Reshaping a minibinder against Bacillus thioredoxin

A tryptophan sits in a loop of Bacillus thioredoxin, offering a broad aromatic face to a binding partner. Nearby lie a short helix bearing a tyrosine and small alanines, and a second loop with exposed backbone. This is the site for an 85-residue helical minibinder. All structures and binding effects here are computed from modelled interfaces, and none is measured.

Target sequence: MPVYRVTDMNFNESVFRGTTPVLVEFTAGWCKPCKELASIIEKISDDKKEEAEFYIADVDECYAIAAKYRITALPTVIVFKDGQQISKHEGLATREKLLELLGV

Starting binder: DEGEYSEKEKKIMRKLEKLLEKNPEELSEEEVDEIIGMLLILSMRRAQEYGYDFEEEFEKFYKKISKKLGKKIKKRLEKIFFEDQ

Predicted starting complex, target first:
């Protein structure tokens, strides 16, 4: 399952559409460690495609959403479920940490 | 003003200035959050790329535009940062 991009225009419709956990990585093209985290997330999305959904939010295309969720460092991962933020992690993370944040 | 902004930072600053030309009372909630998001991203980029302190960079940008900020933006900023007290 590919990891899709969200923007200020489609964030709410994408992230709050279903009942499974949704992981969003906040990233930017100038953020070198973000690429490493994205690779780990992509592998998890292959394994957990029926248990969670995965998105990338480039903060250069998501100014309003970055403000709403107070993104002050990159990479930042936020997990949402049932319309609510249930966890937030700043910086790199292992596969095991990301699975813990998702609750799967 | 310290002279060396990247082209990407300059692009963000120009967009920010354009939004600030509007009557602050006519800004939508999304436009208010865009202004705040631009301040966050400028500060975060400079902190990560140049080793500057995020809060000091944010304060510098805020001070440059604070006279142009309306009640909506100031109220939204207080709400966003209130939870970190």
């Amino acid at each position: 399952m590919p990891v899709y991009r969200v923007t200020d225009m489609n964030f709410n419709e994408s992230v709050f559409r279903g009942t499974t956990p949704v992981l969003v990585e906040f990233t930017a093209g100038w953020c070198k460690p973000c690429k490493e985290l994205a690779s780990i997330i992509e592998k998890i999305s292959d394994d957990k495609k029926e248990e969670a959904e995965f998105y990338i939010a480039d903060v250069d295309e998501c100014y309003a959403i970055a403000a709403k969720y107070r993104i002050t460092a990159l990479p930042t991962v936020i997990v949402f479920k049932d319309g609510q933020q249930i966890s937030k992690h700043e910086g790199l993370a292992t596969r095991e940490k990301l699975l813990e944040l998702l609750g799967v | 003003d310290e002279g060396e902004y990247s082209e990407k930072e300059k692009k963000i600053m120009r967009k920010l200035e354009k939004l600030l030309e509007k009557n602050p009372e006519e800004l939508s909630e999304e436009e208010v959050d865009e202004i705040i998001g631009m301040l966050l991203i400028l500060s975060m980029r400079r902190a990560q790329e140049y080793g500057y302190d995020f809060e000091e960079e944010f304060e510098k940008f805020y001070k440059k535009i604070s006279k142009k900020l309306g009640k909506k933006i100031k109220k939204r900023l207080e709400k966003i940062f209130f939870e970190d007290q």

At the start, the binder's second helix runs from target A64 and A67, past Y63 and V59, to W30 and the loop from I71 to L74. The binder's C-terminal end rests against target R70. Each mutant is compared with the parent sequence, the best design up to that point, and all substitutions are in the binder.

L40F with R45K is predicted to impair binding. In helix 2, F40 keeps the leucine's contact with target A67 and adds T72, while K45 lies against target W30 as the arginine did. The contacts do not explain the loss, and the parent stays.

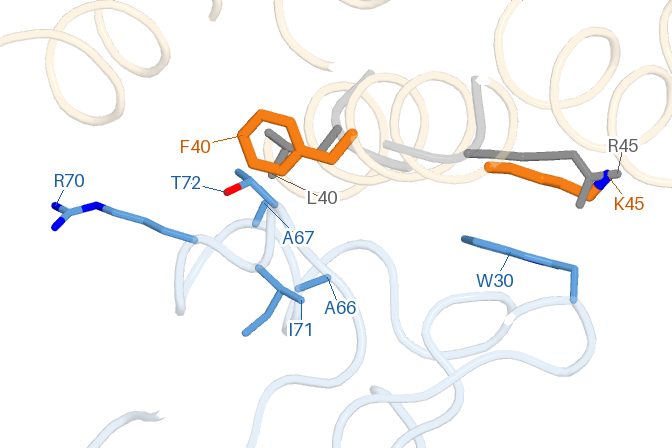
L40F and R45K near target W30, A67 and T72, with old side chains gray, new ones orange and target residues blue. Throughout, dashed lines are the polar contacts of just the one model drawn; only those that persist from model to model count as bonds in the text.

For E49L with R76N, the prediction is unchanged binding. L49 in helix 2 rests on target W30, which the glutamate only grazed, and N76 in helix 4 gives up a faint contact with target K68. Both positions seem peripheral, and neither substitution is kept.

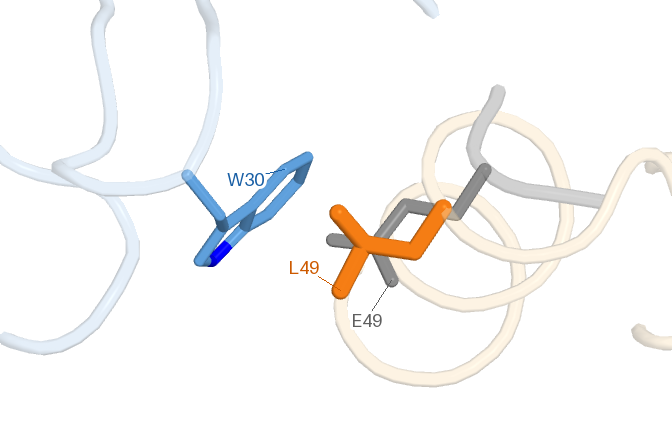
E49L beside target W30.

E30F with L40I improves predicted binding. Binder position 30, in helix 2, goes from brushing target D8 and A64 to packing against both and M9, and removes a negative charge near that aspartate. I40 holds target A67 and adds T72. Binder M44 gains target W30, although binder K8 loses its salt bridge to target D60 and binder E34 leaves Y63. Credit cannot be divided, and both substitutions enter the parent sequence.

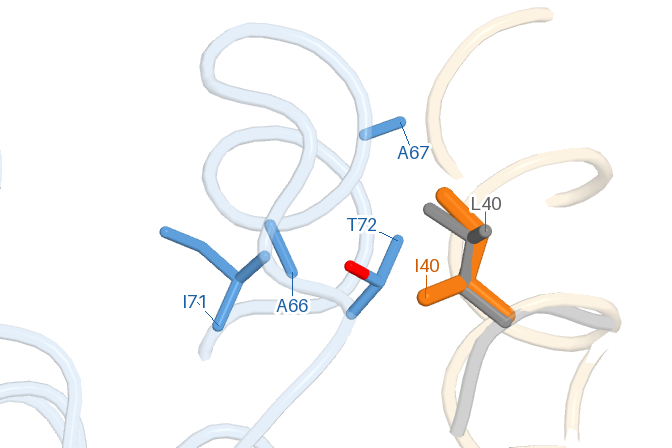
L40I among target A66, A67, I71 and T72.

In the models, E34L with R76Y appears to compromise binding severely. L34 in helix 2 removes a like charge near target D8 and packs against A64, which sounds favorable. Y76 finds no stable partner, and binder I80 loses target A67. These small shifts hardly account for so large a drop, and the pair is discarded.

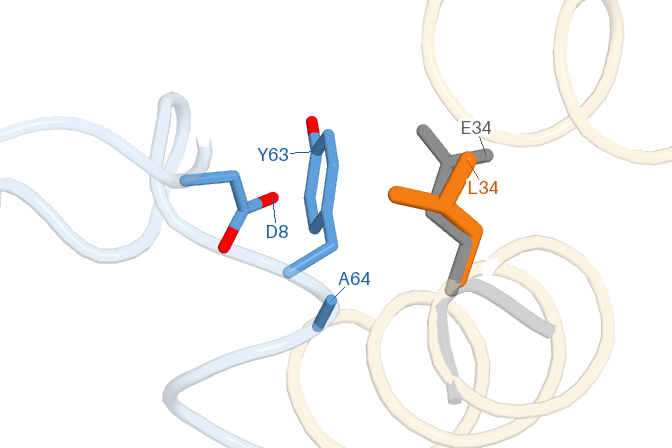
E34L near target D8, Y63 and A64.

With K15R and I36L, the modelled complex seems more loosely bound. R15 in helix 1 loses a glancing contact with target Y63, and L36 in helix 2 only skims target A67, where isoleucine packed. Binder Q48 also loses its hydrogen bond to the backbone of target L74. Isoleucine may fit the small alanine better, and the parent is retained.

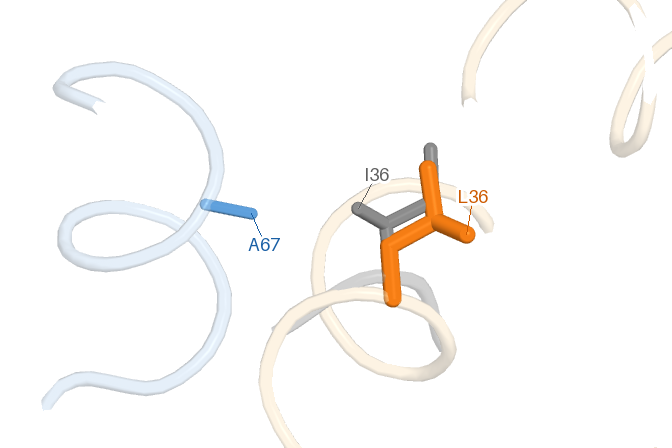
I36L beside target A67.

D33E with M44A is expected to impair binding. In helix 2, E33 still meets target A64, but A44 touches only T72, where methionine spanned W30, T72, A73 and L74. Binder I41 and Q48 each gain a contact, while I80 loses one. Removing the long nonpolar side chain plausibly leaves a gap, and the mutant is set aside.

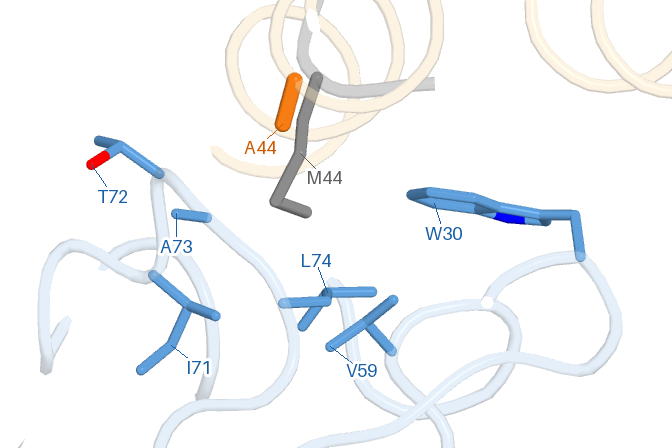
M44A among target W30, V59 and the loop from I71 to L74.

For I41V, the computed verdict is stronger binding. Valine, one carbon smaller, packs from helix 2 against the same target residues, V59 and Y63. It may let the helix settle more comfortably while keeping a branched nonpolar contact. This substitution acts alone, so it earns the credit and joins the parent sequence.

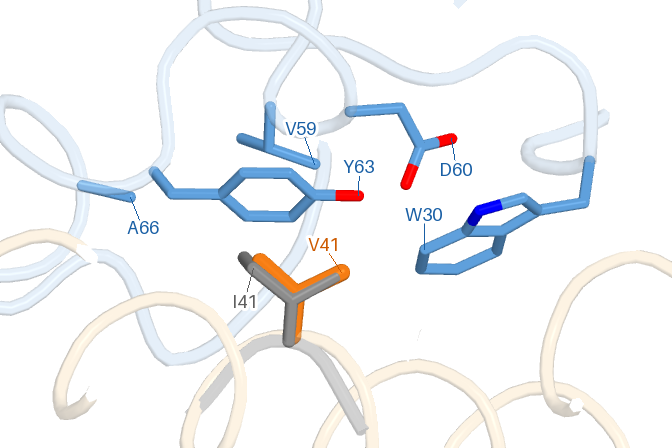
I41V near target V59, D60, Y63 and A66.

F30M has no clear effect on predicted binding. Methionine keeps target D8 and M9 but loses A64, so an aromatic ring seems dispensable here. The parent keeps phenylalanine.

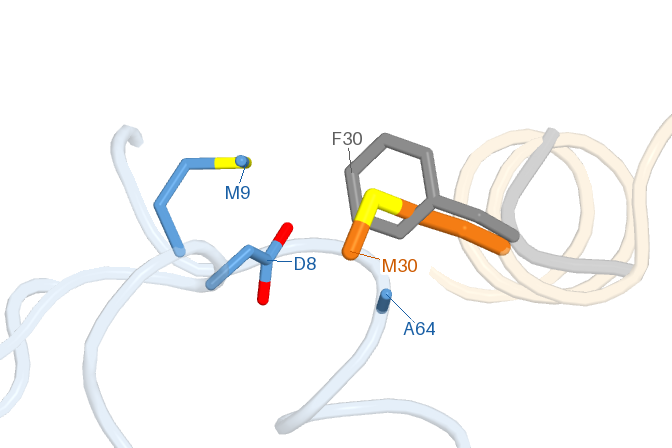
F30M near target D8, M9 and A64.

By the calculation, D33P with F81D appears to compromise binding greatly. P33 still touches target A64, but proline lacks the amide hydrogen that helices normally use. D81, in helix 4, loses the phenylalanine's packing against target R70, despite its complementary charge. Binder I80 also loses target A67 and a backbone hydrogen bond to R70. Either substitution could be responsible, and both are dropped.

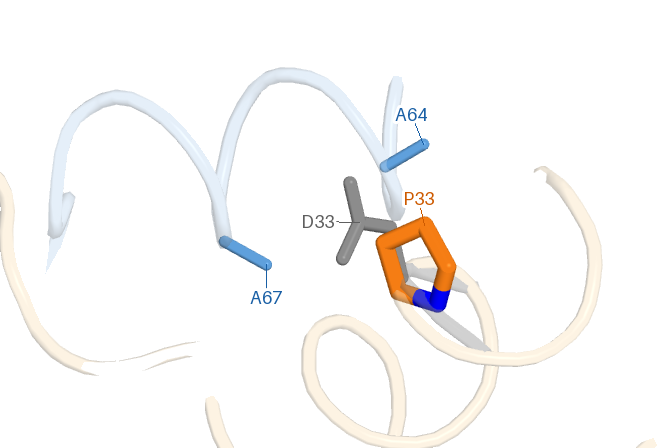
D33P near target A64 and A67.

With E34A and V41A, the complex is predicted to be far more loosely bound. A34 sheds the charge near target D8 but hardly reaches Y63 and A64, and A41 keeps Y63 while losing V59. Binder I40 loses target T72, and I80 loses R70. Alanine may be too small at position 41, although this is also the second large loss involving E34. The parent stands.

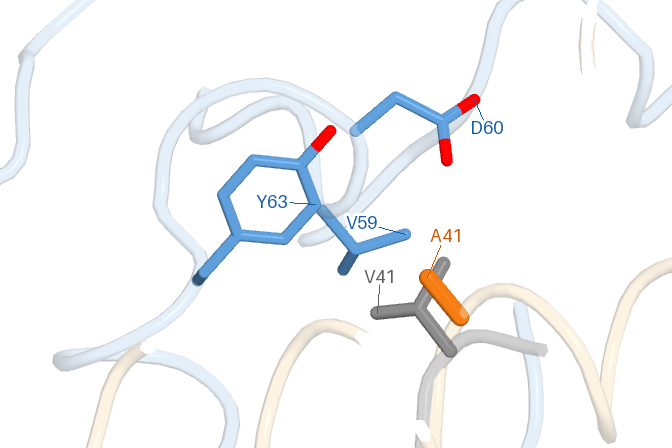
V41A near target V59, D60 and Y63.

G37M appears to impair predicted binding drastically. The glycine in helix 2 lightly touches target Y63 and A67, and with methionine the models give no reliable bound arrangement. The helix probably passes too close to the target for a bulky side chain, so sparse contacts need not mean spare room. Glycine stays.

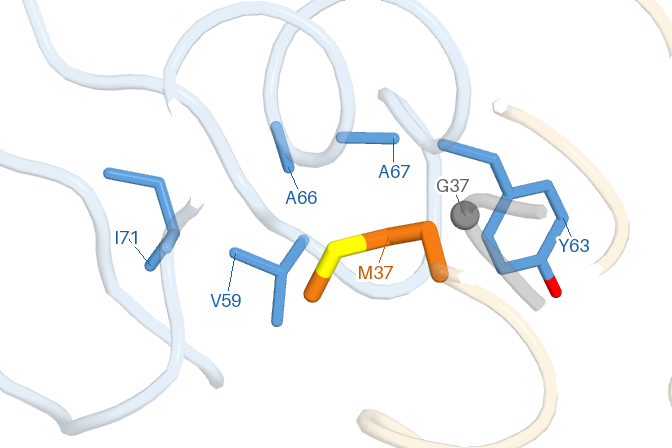
G37M near target V59, Y63, A66, A67 and I71.

For F30M with Q48E, computed binding is about the same. M30 now contacts only target D8. E48, in helix 2, keeps target W30 but loses both packing and the backbone hydrogen bond with L74. A new salt bridge from binder R45 to target D60 may compensate. The parent is unchanged.

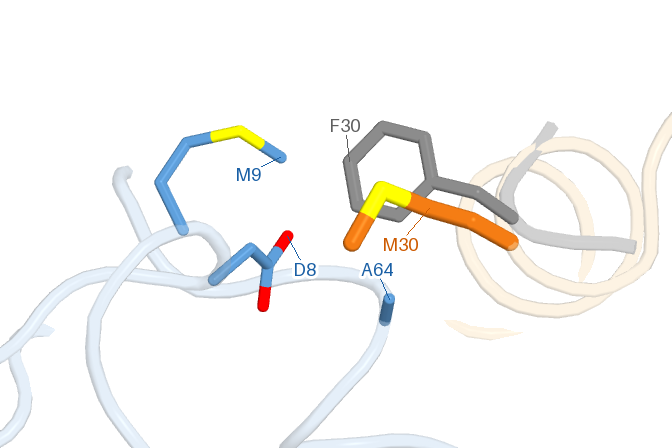
F30M beside target D8, M9 and A64.

K8L with F30N leaves predicted binding much as it was. L8 in helix 1 reaches target D60, where the parent's lysine has no lasting contact, while N30 retains only a light touch on target A64. Extensive packing at binder position 30 looks optional, unless L8 offsets its loss. Neither is carried forward.

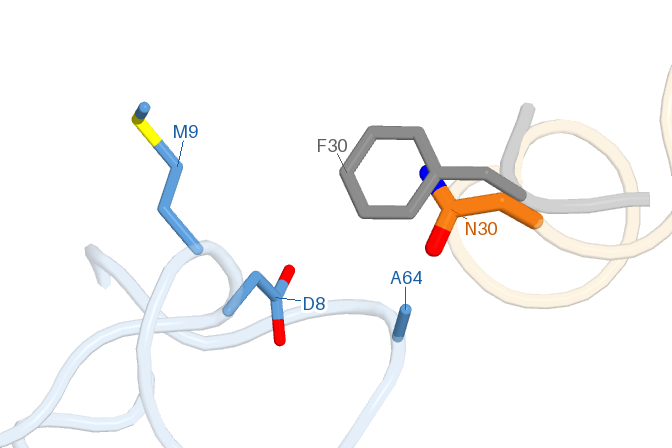
F30N near target D8, M9 and A64.

In the models, F30E with D33E appears to compromise binding heavily. E30 trades the phenylalanine's packing for a negative charge close to target D8, while E33 keeps A64. Because uncharged replacements at binder position 30 are tolerated, repulsion is a reasonable suspect, but D33E has appeared in a weakened mutant before. Both are rejected.

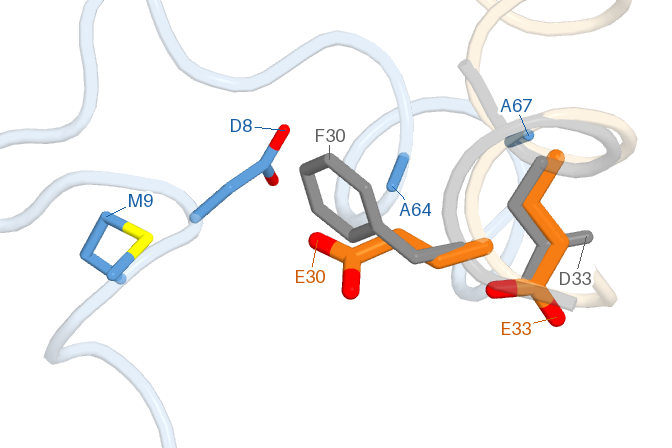
D33E and F30E near target D8, M9, A64 and A67.

With R45F and Q48N, the modelled complex seems more tightly bound. F45 replaces arginine against target W30, offering an aromatic ring to the indole. The shorter N48 still packs on W30 and hydrogen-bonds to its backbone, where glutamine bonded to target L74. Binder K8 also gains W30. Surrounding the tryptophan in this way may explain the gain, and the pair enters the parent sequence together.

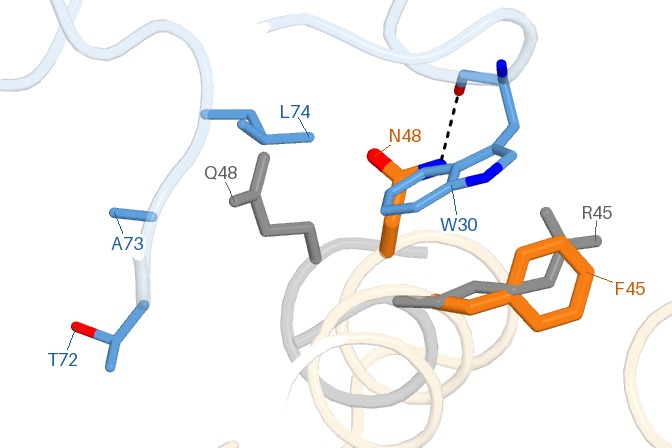
Q48N and R45F near target W30, T72, A73 and L74.

E21N with M38L appears to have no effect on predicted binding. Position 21 in helix 1 has no steady partner either way, and leucine in helix 2 covers target Y63 as methionine did. Binder E34 is no longer close to target D8, with no evident benefit. The parent stays.

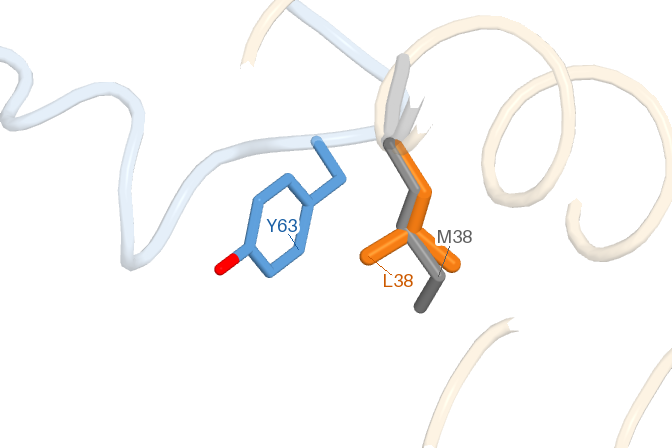
M38L beside target Y63.

For F30R with F45Y, the prediction is again little change. R30 only brushes target D8, M9 and A64, so the opposite charge brings no apparent reward. Y45 keeps an aromatic ring on target W30, and its hydroxyl seems tolerated. Neither is adopted.

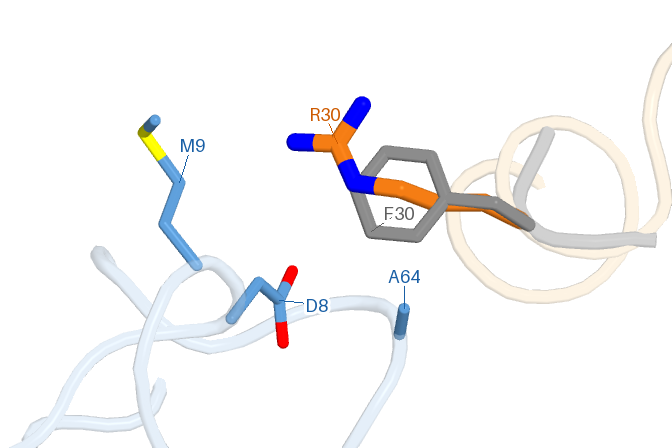
F30R near target D8, M9 and A64.

I36M weakens predicted binding. Methionine still contacts target A67, but binder M44 loses target V59 and binder F81 loses its packing on R70. Together with the I36L mutant, this suggests that the compact, beta-branched isoleucine helps seat the binder, and it is retained.

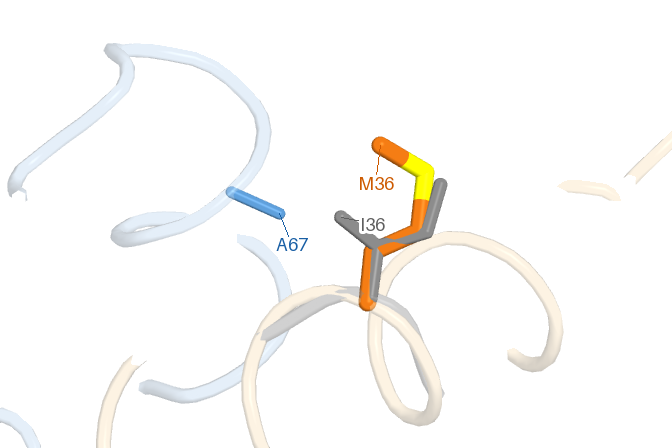
I36M beside target A67.

By the calculation, D33N with M38L appears to compromise binding. N33 and L38 keep target A64 and Y63 respectively, yet binder M44, I80 and F81 lose packing on target V59, A67 and R70. Since M38L was tolerated in an earlier pair, D33N is the likelier cause, though its own contacts do not show why. The parent is kept.

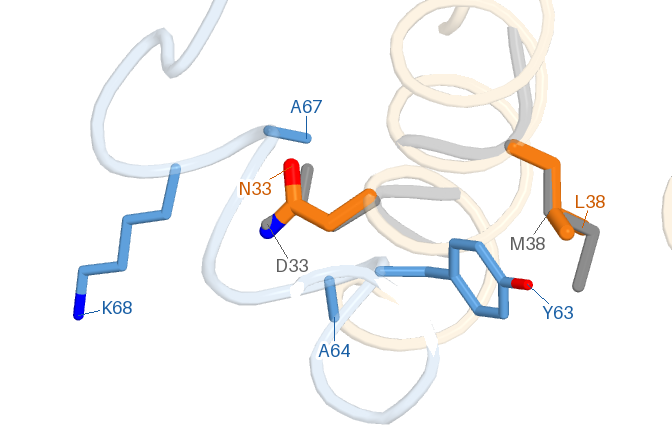
D33N and M38L near target Y63, A64, A67 and K68.

The best design carries E30F, L40I, I41V, R45F and Q48N. It is predicted to bind far better than the start, with a confidently modelled interface.

Final binder: DEGEYSEKEKKIMRKLEKLLEKNPEELSEFEVDEIIGMLIVLSMFRANEYGYDFEEEFEKFYKKISKKLGKKIKKRLEKIFFEDQ

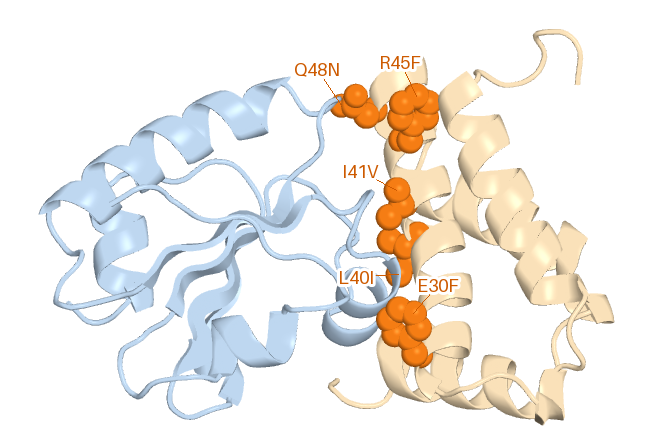
The whole final complex, with the target pale blue, the binder pale orange and side chains that differ from the start as orange spheres.

The predictions favor a closely fitted, largely nonpolar face on binder helix 2. Against target V59, Y63 and A67, they favor isoleucine at binder position 36, glycine at 37 and valine at 41, with methionine or leucine at 38. Binder I40 and the long M44 cover the target loop around T72, and I80 and F81 support the contact with target R70, though these four are tested only in paired changes or not at all. At target W30, the favored combination is an aromatic residue at binder position 45 and asparagine at 48, which bonds to the backbone.

Binder position 30 accepts varied side chains, but the models argue against an acidic one so near target D8. That lesson does not extend to binder D33 and E34, since every mutant replacing either is predicted to bind worse, always alongside a second substitution. The predictions also discourage bulk at binder position 37, leucine or methionine at 36, and probably alanine at 41 or 44.